Scientist: The target is a STAS domain-containing protein: MSLIFKGNVAHLVDQVTVEDAETLLEWLTQQPVGKVNLKKLEHLHAANLQVLMATCPKVTAWPANPDTRAWLDAALQQS
The starting binder is an antibody Fv, with heavy (HC) and light (LC) chains each numbered sequentially: VH: EVQLVESGGGLVQPGGSLRLSCAASGLTISDYTMRWVRQAPGKGLEWVSLINIHGGTHYADSVKGRFIISRHNSKNILYLQMNSLRAEDTAVYFCARGTRHLSFDVWGQGTAVTVSA VL: DIQLTQSPSFLSASVGDRVTITCRASQGVLSVLAWYQQKPGRAPKLLIYAASRLQSGVPSRFSGSGSGTVFTLTISSLQPEDFATYYCQQMLDYSATFGQGTKLEIK

Here is the predicted structure of the unmutated complex.
């Protein structure tokens, strides 16, 4: 599974694709304080980036891949 | 009780400046994405600017480079610094709270800005 | 920018009528679509969020439906206080674009 929900944290794992966007959106908008863990994220489709930017969740862990991390830091304005 | 109250509107000449304030009570503005939305006389709603919970800011193309959104967290006040004002900036300006449900559930009453020579 | 087009722009209806207002997005916005009511000289009031969820305190005669690019607001039985201008709004991107509005008048 590309999305794993544990408590109030969504884990985005490996390839998070356009098909995941509605599920991620629905989950994050139901959380009082939504959190995301991106440690194992390898690829994120633009639709999911829009969801993350719109919902502004707290990032509990950034991608281990430095290029993915740099790109997401810039897009989410947390550096 | 949650409330937003705008102030600082008025009459200003083209090229002039104004700073709008939005005082919040019953909510902490740094917990929400806060926005300015304007409405020209007889026209629809137009977004202007936002500041998100991480402090990131975004602007409509029509105001980029001229307007600056900011907040003072301890005073719980949202600001809009409007510089190089033009006649087309004439509008009622609202502040609004963005929710986790991605909508604006709390709006102020608006403050009127008129830009004319 | 994501453009929202409402239809009709103007609607004349009687108390008790069922009315439907449509909002079309230039690209998909998932379910990130809200509806607002605005009366002259007043701030907008949130009616519907997430395309179909009714805001607390809003009468159940209001309903929303749709996803992706086409959305509707329905008022099942118009009341005198429902005559106002209605706006759709997307919030999927930071521009939070509004539709041009639909003015609903009595008669």
Where do they meet?

Colleague: On a helical face bordered by loops. LC Leu30 rests against the target's Ala21, Glu22 and Leu25, LC Val32 against Leu25, and LC Leu92 against Gln50. HC Leu102 meets Thr29 and Ala54, and HC Ile53 meets Cys56. All complexes here are modeled, and all binding outcomes are predictions, not measurements.

Scientist: How does HC L102F look for binding?

Colleague: Poor; predicted binding deteriorates sharply. Leu102, in CDR-H3, fits against the target's Thr29 and Ala54, but phenylalanine leaves no reliable docking arrangement. The rigid ring may be too bulky there.

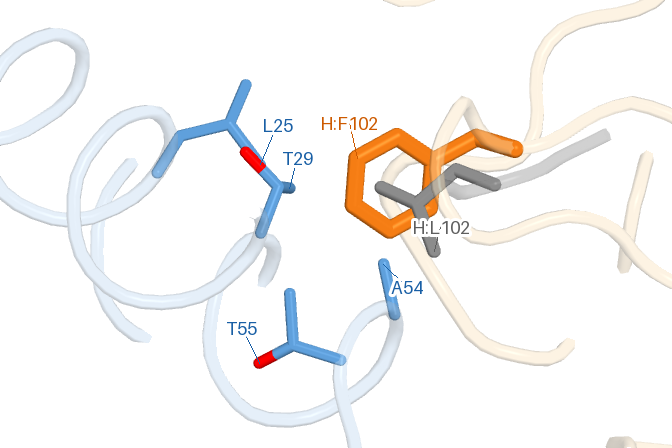
HC L102F near target Leu25, Thr29, Ala54 and Thr55, with the old side chain gray, the new orange and the target blue. Throughout, dashed lines are the polar contacts of just the one model drawn; some don't hold up in repeat predictions, and the text doesn't count them.

Scientist: With HC H58E, would the binder hold on more firmly?

Colleague: No, far less firmly, the prediction says. His58, in CDR-H2, has no lasting target contact, yet the glutamate candidate cannot be placed confidently. The contacts don't explain why.

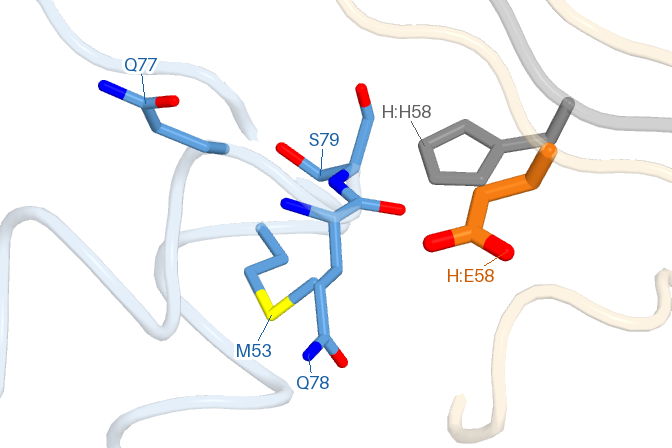
HC H58E near target Met53, Gln77, Gln78 and Ser79.

Scientist: Would HC F104L disrupt binding?

Colleague: No, it enhances predicted binding, and this candidate becomes the parent. Neither residue steadily touches the target, so any benefit is presumably indirect, perhaps in how CDR-H3 sits.

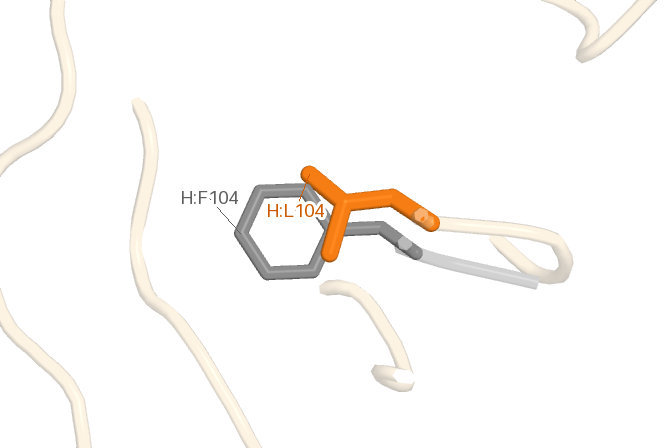
HC F104L, with no target residue close enough to show.

Scientist: How does HC R100G + LC L30F look?

Colleague: Poor; modeled binding falls steeply. In the parent, HC Arg100 lies against the target's Thr29 and hydrogen-bonds to its backbone, while LC Leu30 covers Ala21, Glu22 and Leu25. The candidate has no dependable placement, and either replacement could be responsible.

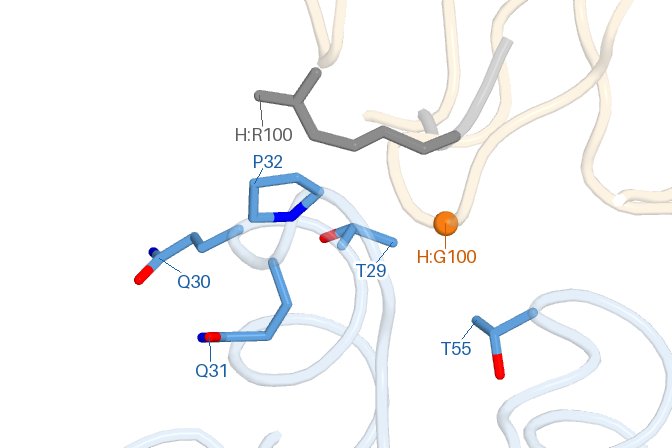
HC R100G near target Thr29, Gln30, Gln31, Pro32 and Thr55.

Scientist: Would HC R100G + LC L30V give a firmer hold?

Colleague: No, a much weaker one is predicted, again without a trustworthy complex. Valine is greasy like leucine but shorter, and glycine removes the arginine side chain entirely. Their effects can't be separated.

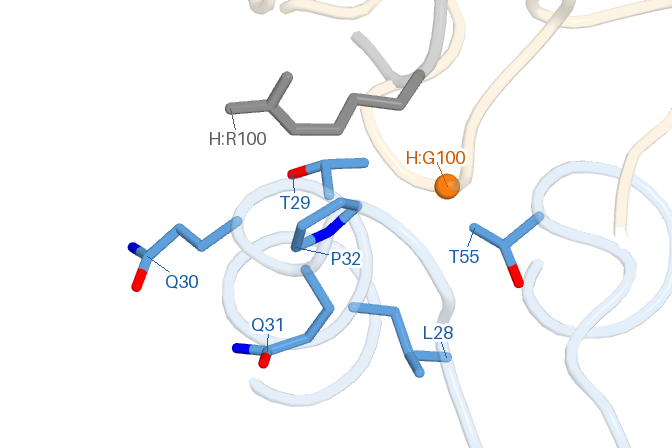
HC R100G near target Leu28 through Pro32 and Thr55.

Scientist: Would HC N52K + LC R53I disrupt binding?

Colleague: Yes, predicted binding weakens. HC Lys52 keeps asparagine's contact with the target's Cys56 and reaches Ser79, and HC Arg100 gains a hydrogen bond to the Gln31 backbone. LC Ile53 loses arginine's glancing touch on Glu26 and Gln30. These shifts don't clearly account for the decline.

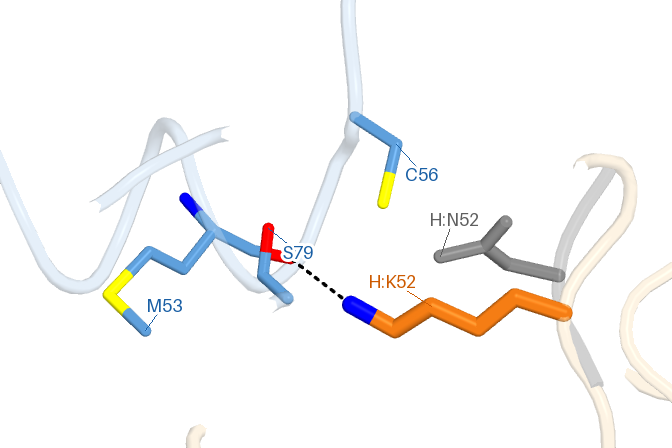
HC N52K near target Met53, Cys56 and Ser79.

Scientist: How does LC L30G look?

Colleague: Poor; predicted binding drops heavily, and the docking becomes uncertain. Glycine leaves nothing to cover the target's Ala21, Glu22 and Leu25, suggesting that this CDR-L1 leucine is an anchor.

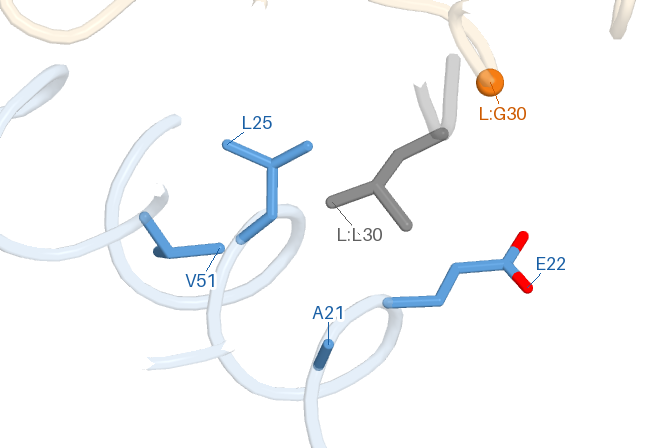
LC L30G near target Ala21, Glu22, Leu25 and Val51.

Scientist: With HC G56N, would the binder grip more firmly?

Colleague: No, about as firmly as before in the model, so the parent stays. Glycine only grazes the target's Gln78 and Ser79. Asparagine hydrogen-bonds to the backbones of Gln77 and Ser79, and HC Arg100 adds contacts with Gln31 and Pro32. Bonds to an exposed chain end may merely replace bonds to water.

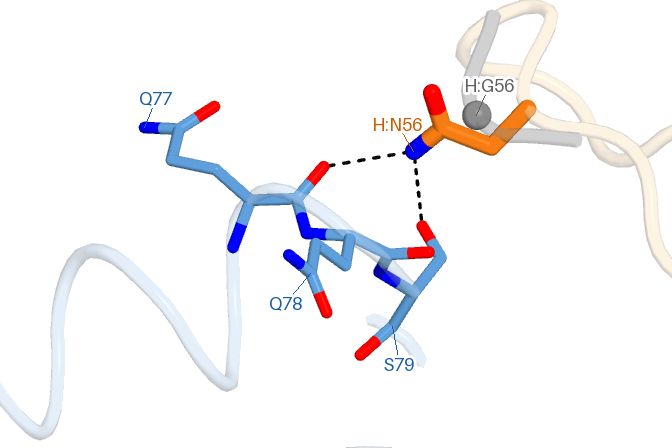
HC G56N near target Gln77, Gln78 and Ser79.

Scientist: Would LC L30Q disrupt binding?

Colleague: Yes, severely, according to the prediction. No convincing complex remains. Glutamine has leucine's reach, but its polar amide probably suits the target's Ala21 and Leu25 badly.

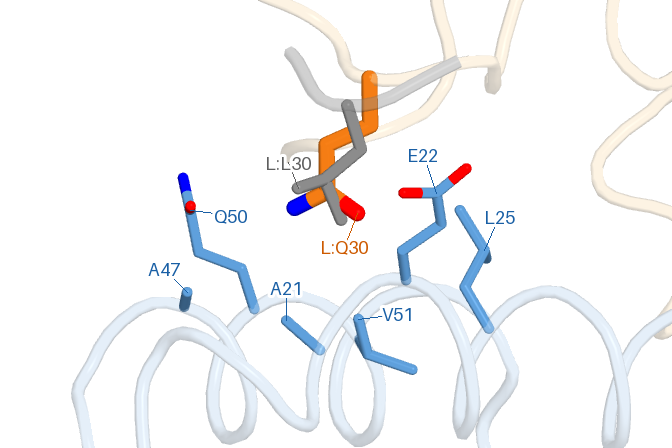
LC L30Q near target Ala21, Glu22, Leu25, Ala47, Gln50 and Val51.

Scientist: How does HC R100S look?

Colleague: Poor; predicted binding deteriorates, and the placement is unreliable. Serine is probably too short to reproduce arginine's packing and backbone hydrogen bond at the target's Thr29. This time the cost belongs to position 100 alone.

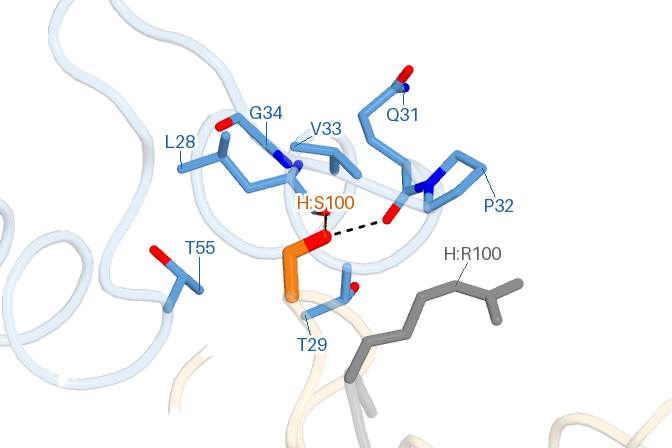
HC R100S near target Leu28, Thr29, Gln31, Pro32 and Thr55.

Scientist: Would HC T99S + LC S31T make the hold firmer?

Colleague: Yes, firmer in the model, and both pass into the new parent. HC residue 99 has no steady contact either way, and LC Thr31 skims the target's Leu25, where serine also brushed Glu22. HC Arg100 now rests on Pro32 and bonds to its backbone. That may explain the gain, though neither replacement can take sole credit.

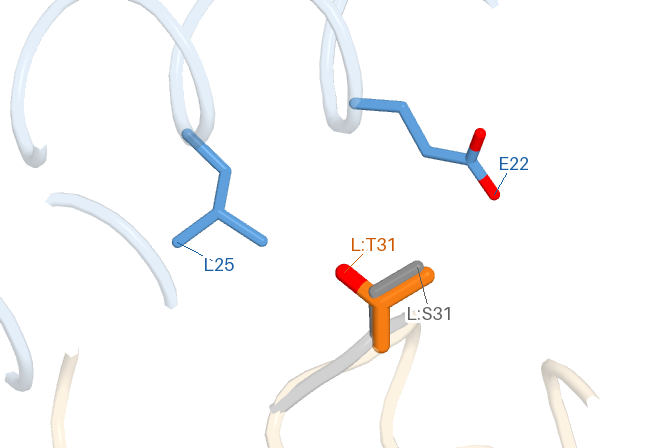
LC S31T near target Glu22 and Leu25.

Scientist: Would HC L102F + LC L92M disrupt binding?

Colleague: Yes, predicted binding suffers greatly, with no credible docking. In the parent, HC Leu102 contacts the target's Thr29, Ala54 and Thr55, and LC Leu92 contacts Gln50. Phenylalanine already does badly alone, so this says little about methionine.

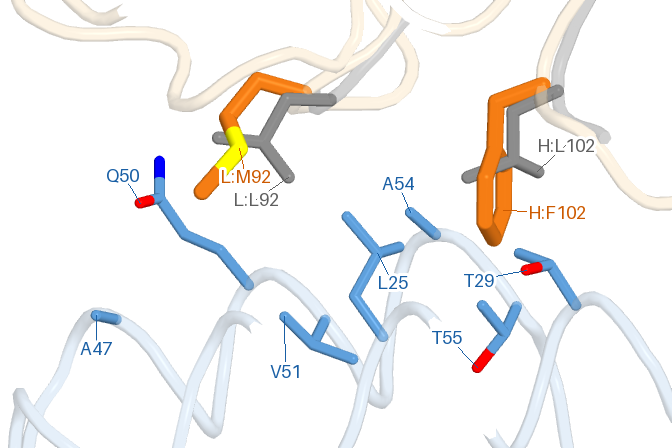
HC L102F + LC L92M laid onto the earlier design's pose, near target Leu25, Thr29, Gln50, Val51, Ala54 and Thr55.

Scientist: How does LC D93G look?

Colleague: Promising: predicted binding improves, making this the parent. Aspartate has no stable contact, whereas glycine forms a backbone-to-backbone hydrogen bond with the target's Gln50. LC Tyr94 gains bonds to the Ala75 and Leu76 backbones, and HC His58 meets Gln77, although HC Ile53 loses its packing against Cys56. Shedding the side chain seems to let CDR-L3 settle closer.

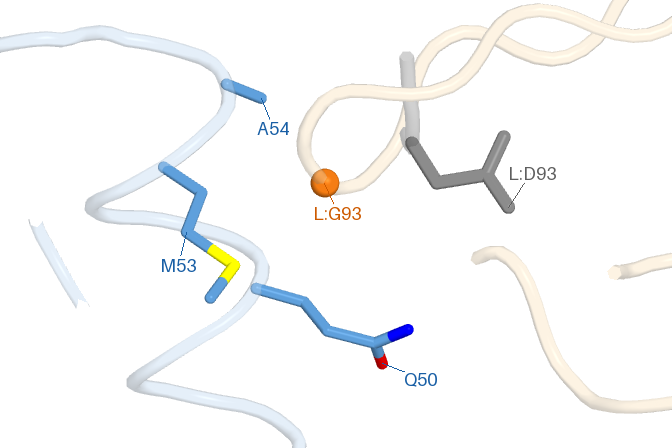
LC D93G near target Gln50, Met53 and Ala54.

Scientist: With HC H54Q + LC R53T, would the binder hold more firmly?

Colleague: No, the predicted hold is about the same, and neither is kept. HC Gln54 preserves histidine's hydrogen bond to the target's Cys56 backbone, but loses the packing there and a bond to Ser79. LC residue 53 has no lasting contact before or after. The lost contacts appear dispensable.

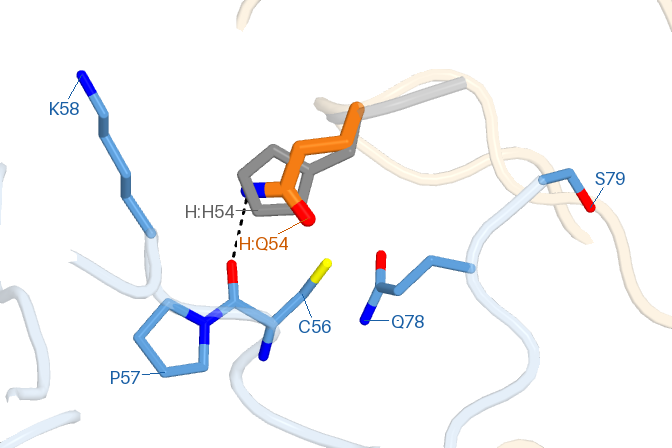
HC H54Q near target Cys56, Pro57, Lys58, Gln78 and Ser79.

Scientist: Would LC L30S disrupt binding?

Colleague: Yes, the predicted loss is large, and the complex becomes doubtful. Small, polar serine presumably cannot replace leucine's hydrophobic cover over the target's Ala21 and Leu25.

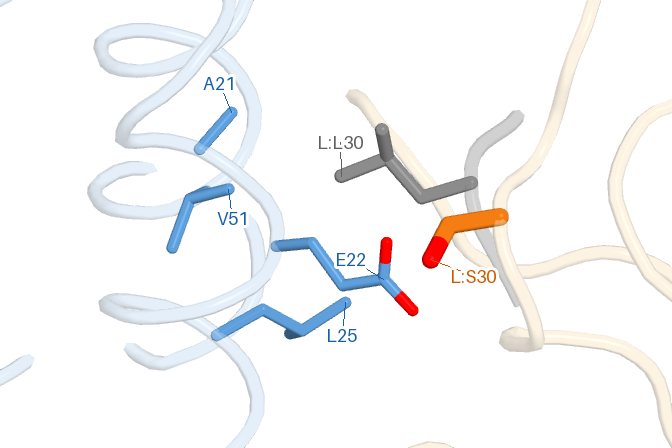
LC L30S near target Ala21, Glu22, Leu25 and Val51.

Scientist: How does LC A96G look?

Colleague: Promising: modeled binding improves, and the parent takes on this replacement. Neither residue makes steady target contact. Glycine may give CDR-L3 useful freedom, but the contacts offer no explanation.

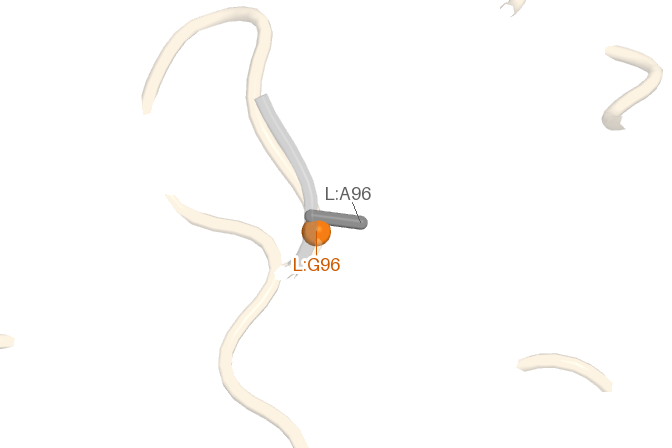
LC A96G, with no target residue close enough to show.

Scientist: Would HC I53P give a firmer grip?

Colleague: No, the expected grip is much as before, so isoleucine stays. Proline sits against the target's Cys56, which isoleucine now only brushes, and HC His101 gains a bond to the Thr29 backbone. Those additions apparently bring no net benefit.

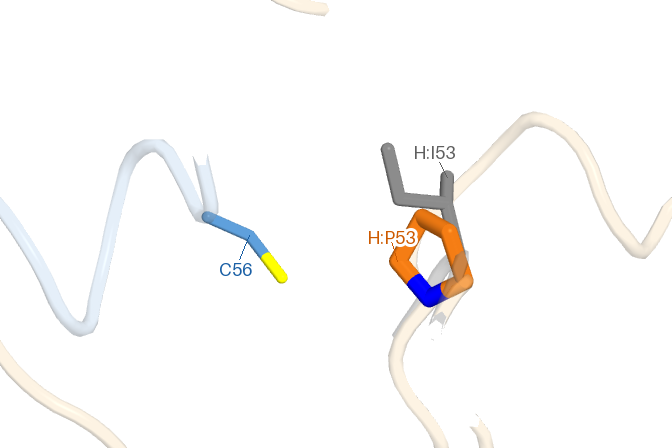
HC I53P near target Cys56.

Scientist: Would LC G93S disrupt binding?

Colleague: Yes, predicted binding is much weaker. The backbone bond to the target's Gln50 disappears, as does LC Tyr94's bond to Leu76. New HC contacts with Cys56 and Ser79 don't compensate. Since aspartate also trails glycine, this position probably needs glycine's small size or backbone freedom.

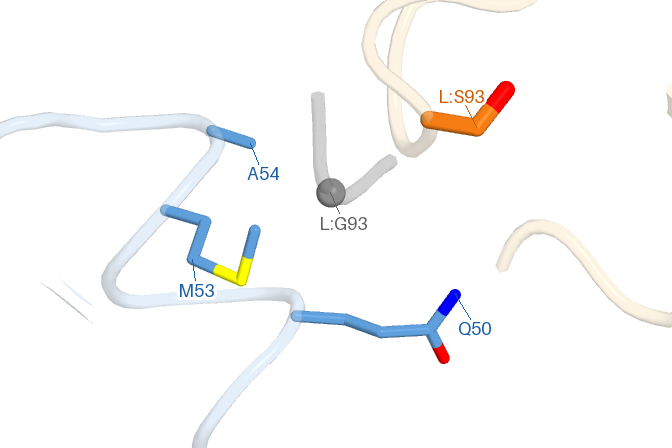
LC G93S near target Gln50, Met53 and Ala54.

Scientist: Which design comes out best overall?

Colleague: The one carrying HC T99S + F104L and LC S31T + D93G + A96G. Its predicted binding is far better than the starting binder's, though the modeled interface is only moderately certain. Its sequence is: VH: EVQLVESGGGLVQPGGSLRLSCAASGLTISDYTMRWVRQAPGKGLEWVSLINIHGGTHYADSVKGRFIISRHNSKNILYLQMNSLRAEDTAVYFCARGSRHLSLDVWGQGTAVTVSA VL: DIQLTQSPSFLSASVGDRVTITCRASQGVLTVLAWYQQKPGRAPKLLIYAASRLQSGVPSRFSGSGSGTVFTLTISSLQPEDFATYYCQQMLGYSGTFGQGTKLEIK

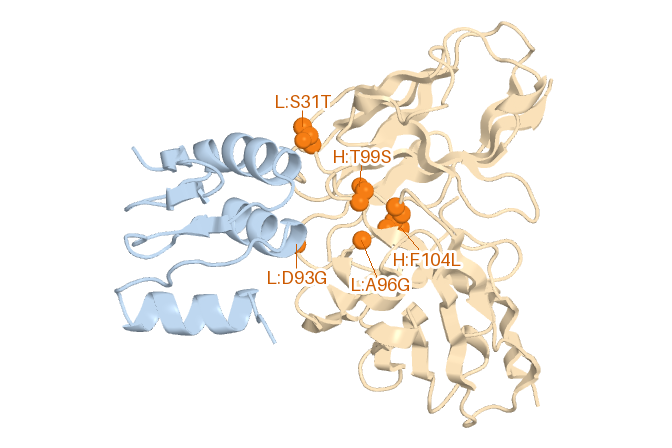
The whole final complex, target pale blue and binder pale orange, with side chains that differ from the start as orange spheres.

Scientist: So what does this target want from a binder?

Colleague: The predictions favor leucine at LC 30, over the target's Ala21, Glu22 and Leu25, and at HC 102, against Thr29, Ala54 and Thr55. They favor a long arginine at HC 100, reaching Thr29 and Pro32, and glycine at LC 93, bonding backbone to backbone with Gln50.

Around these, LC Val32 meets the target's Leu25, LC Leu92 meets Gln50 and Val51, and LC Tyr94 lies on Met53 while bonding to the Leu76 backbone. HC Asn52 and His54 hold Cys56, though extra CDR-H2 contacts bring no predicted gain. Just outside the contact surface, the smaller HC Leu104 and LC Gly96 are preferred.

The predictions argue against tiny or polar residues at LC 30, phenylalanine at HC 102, a short side chain at HC 100, glutamate at HC 58, and serine or aspartate at LC 93.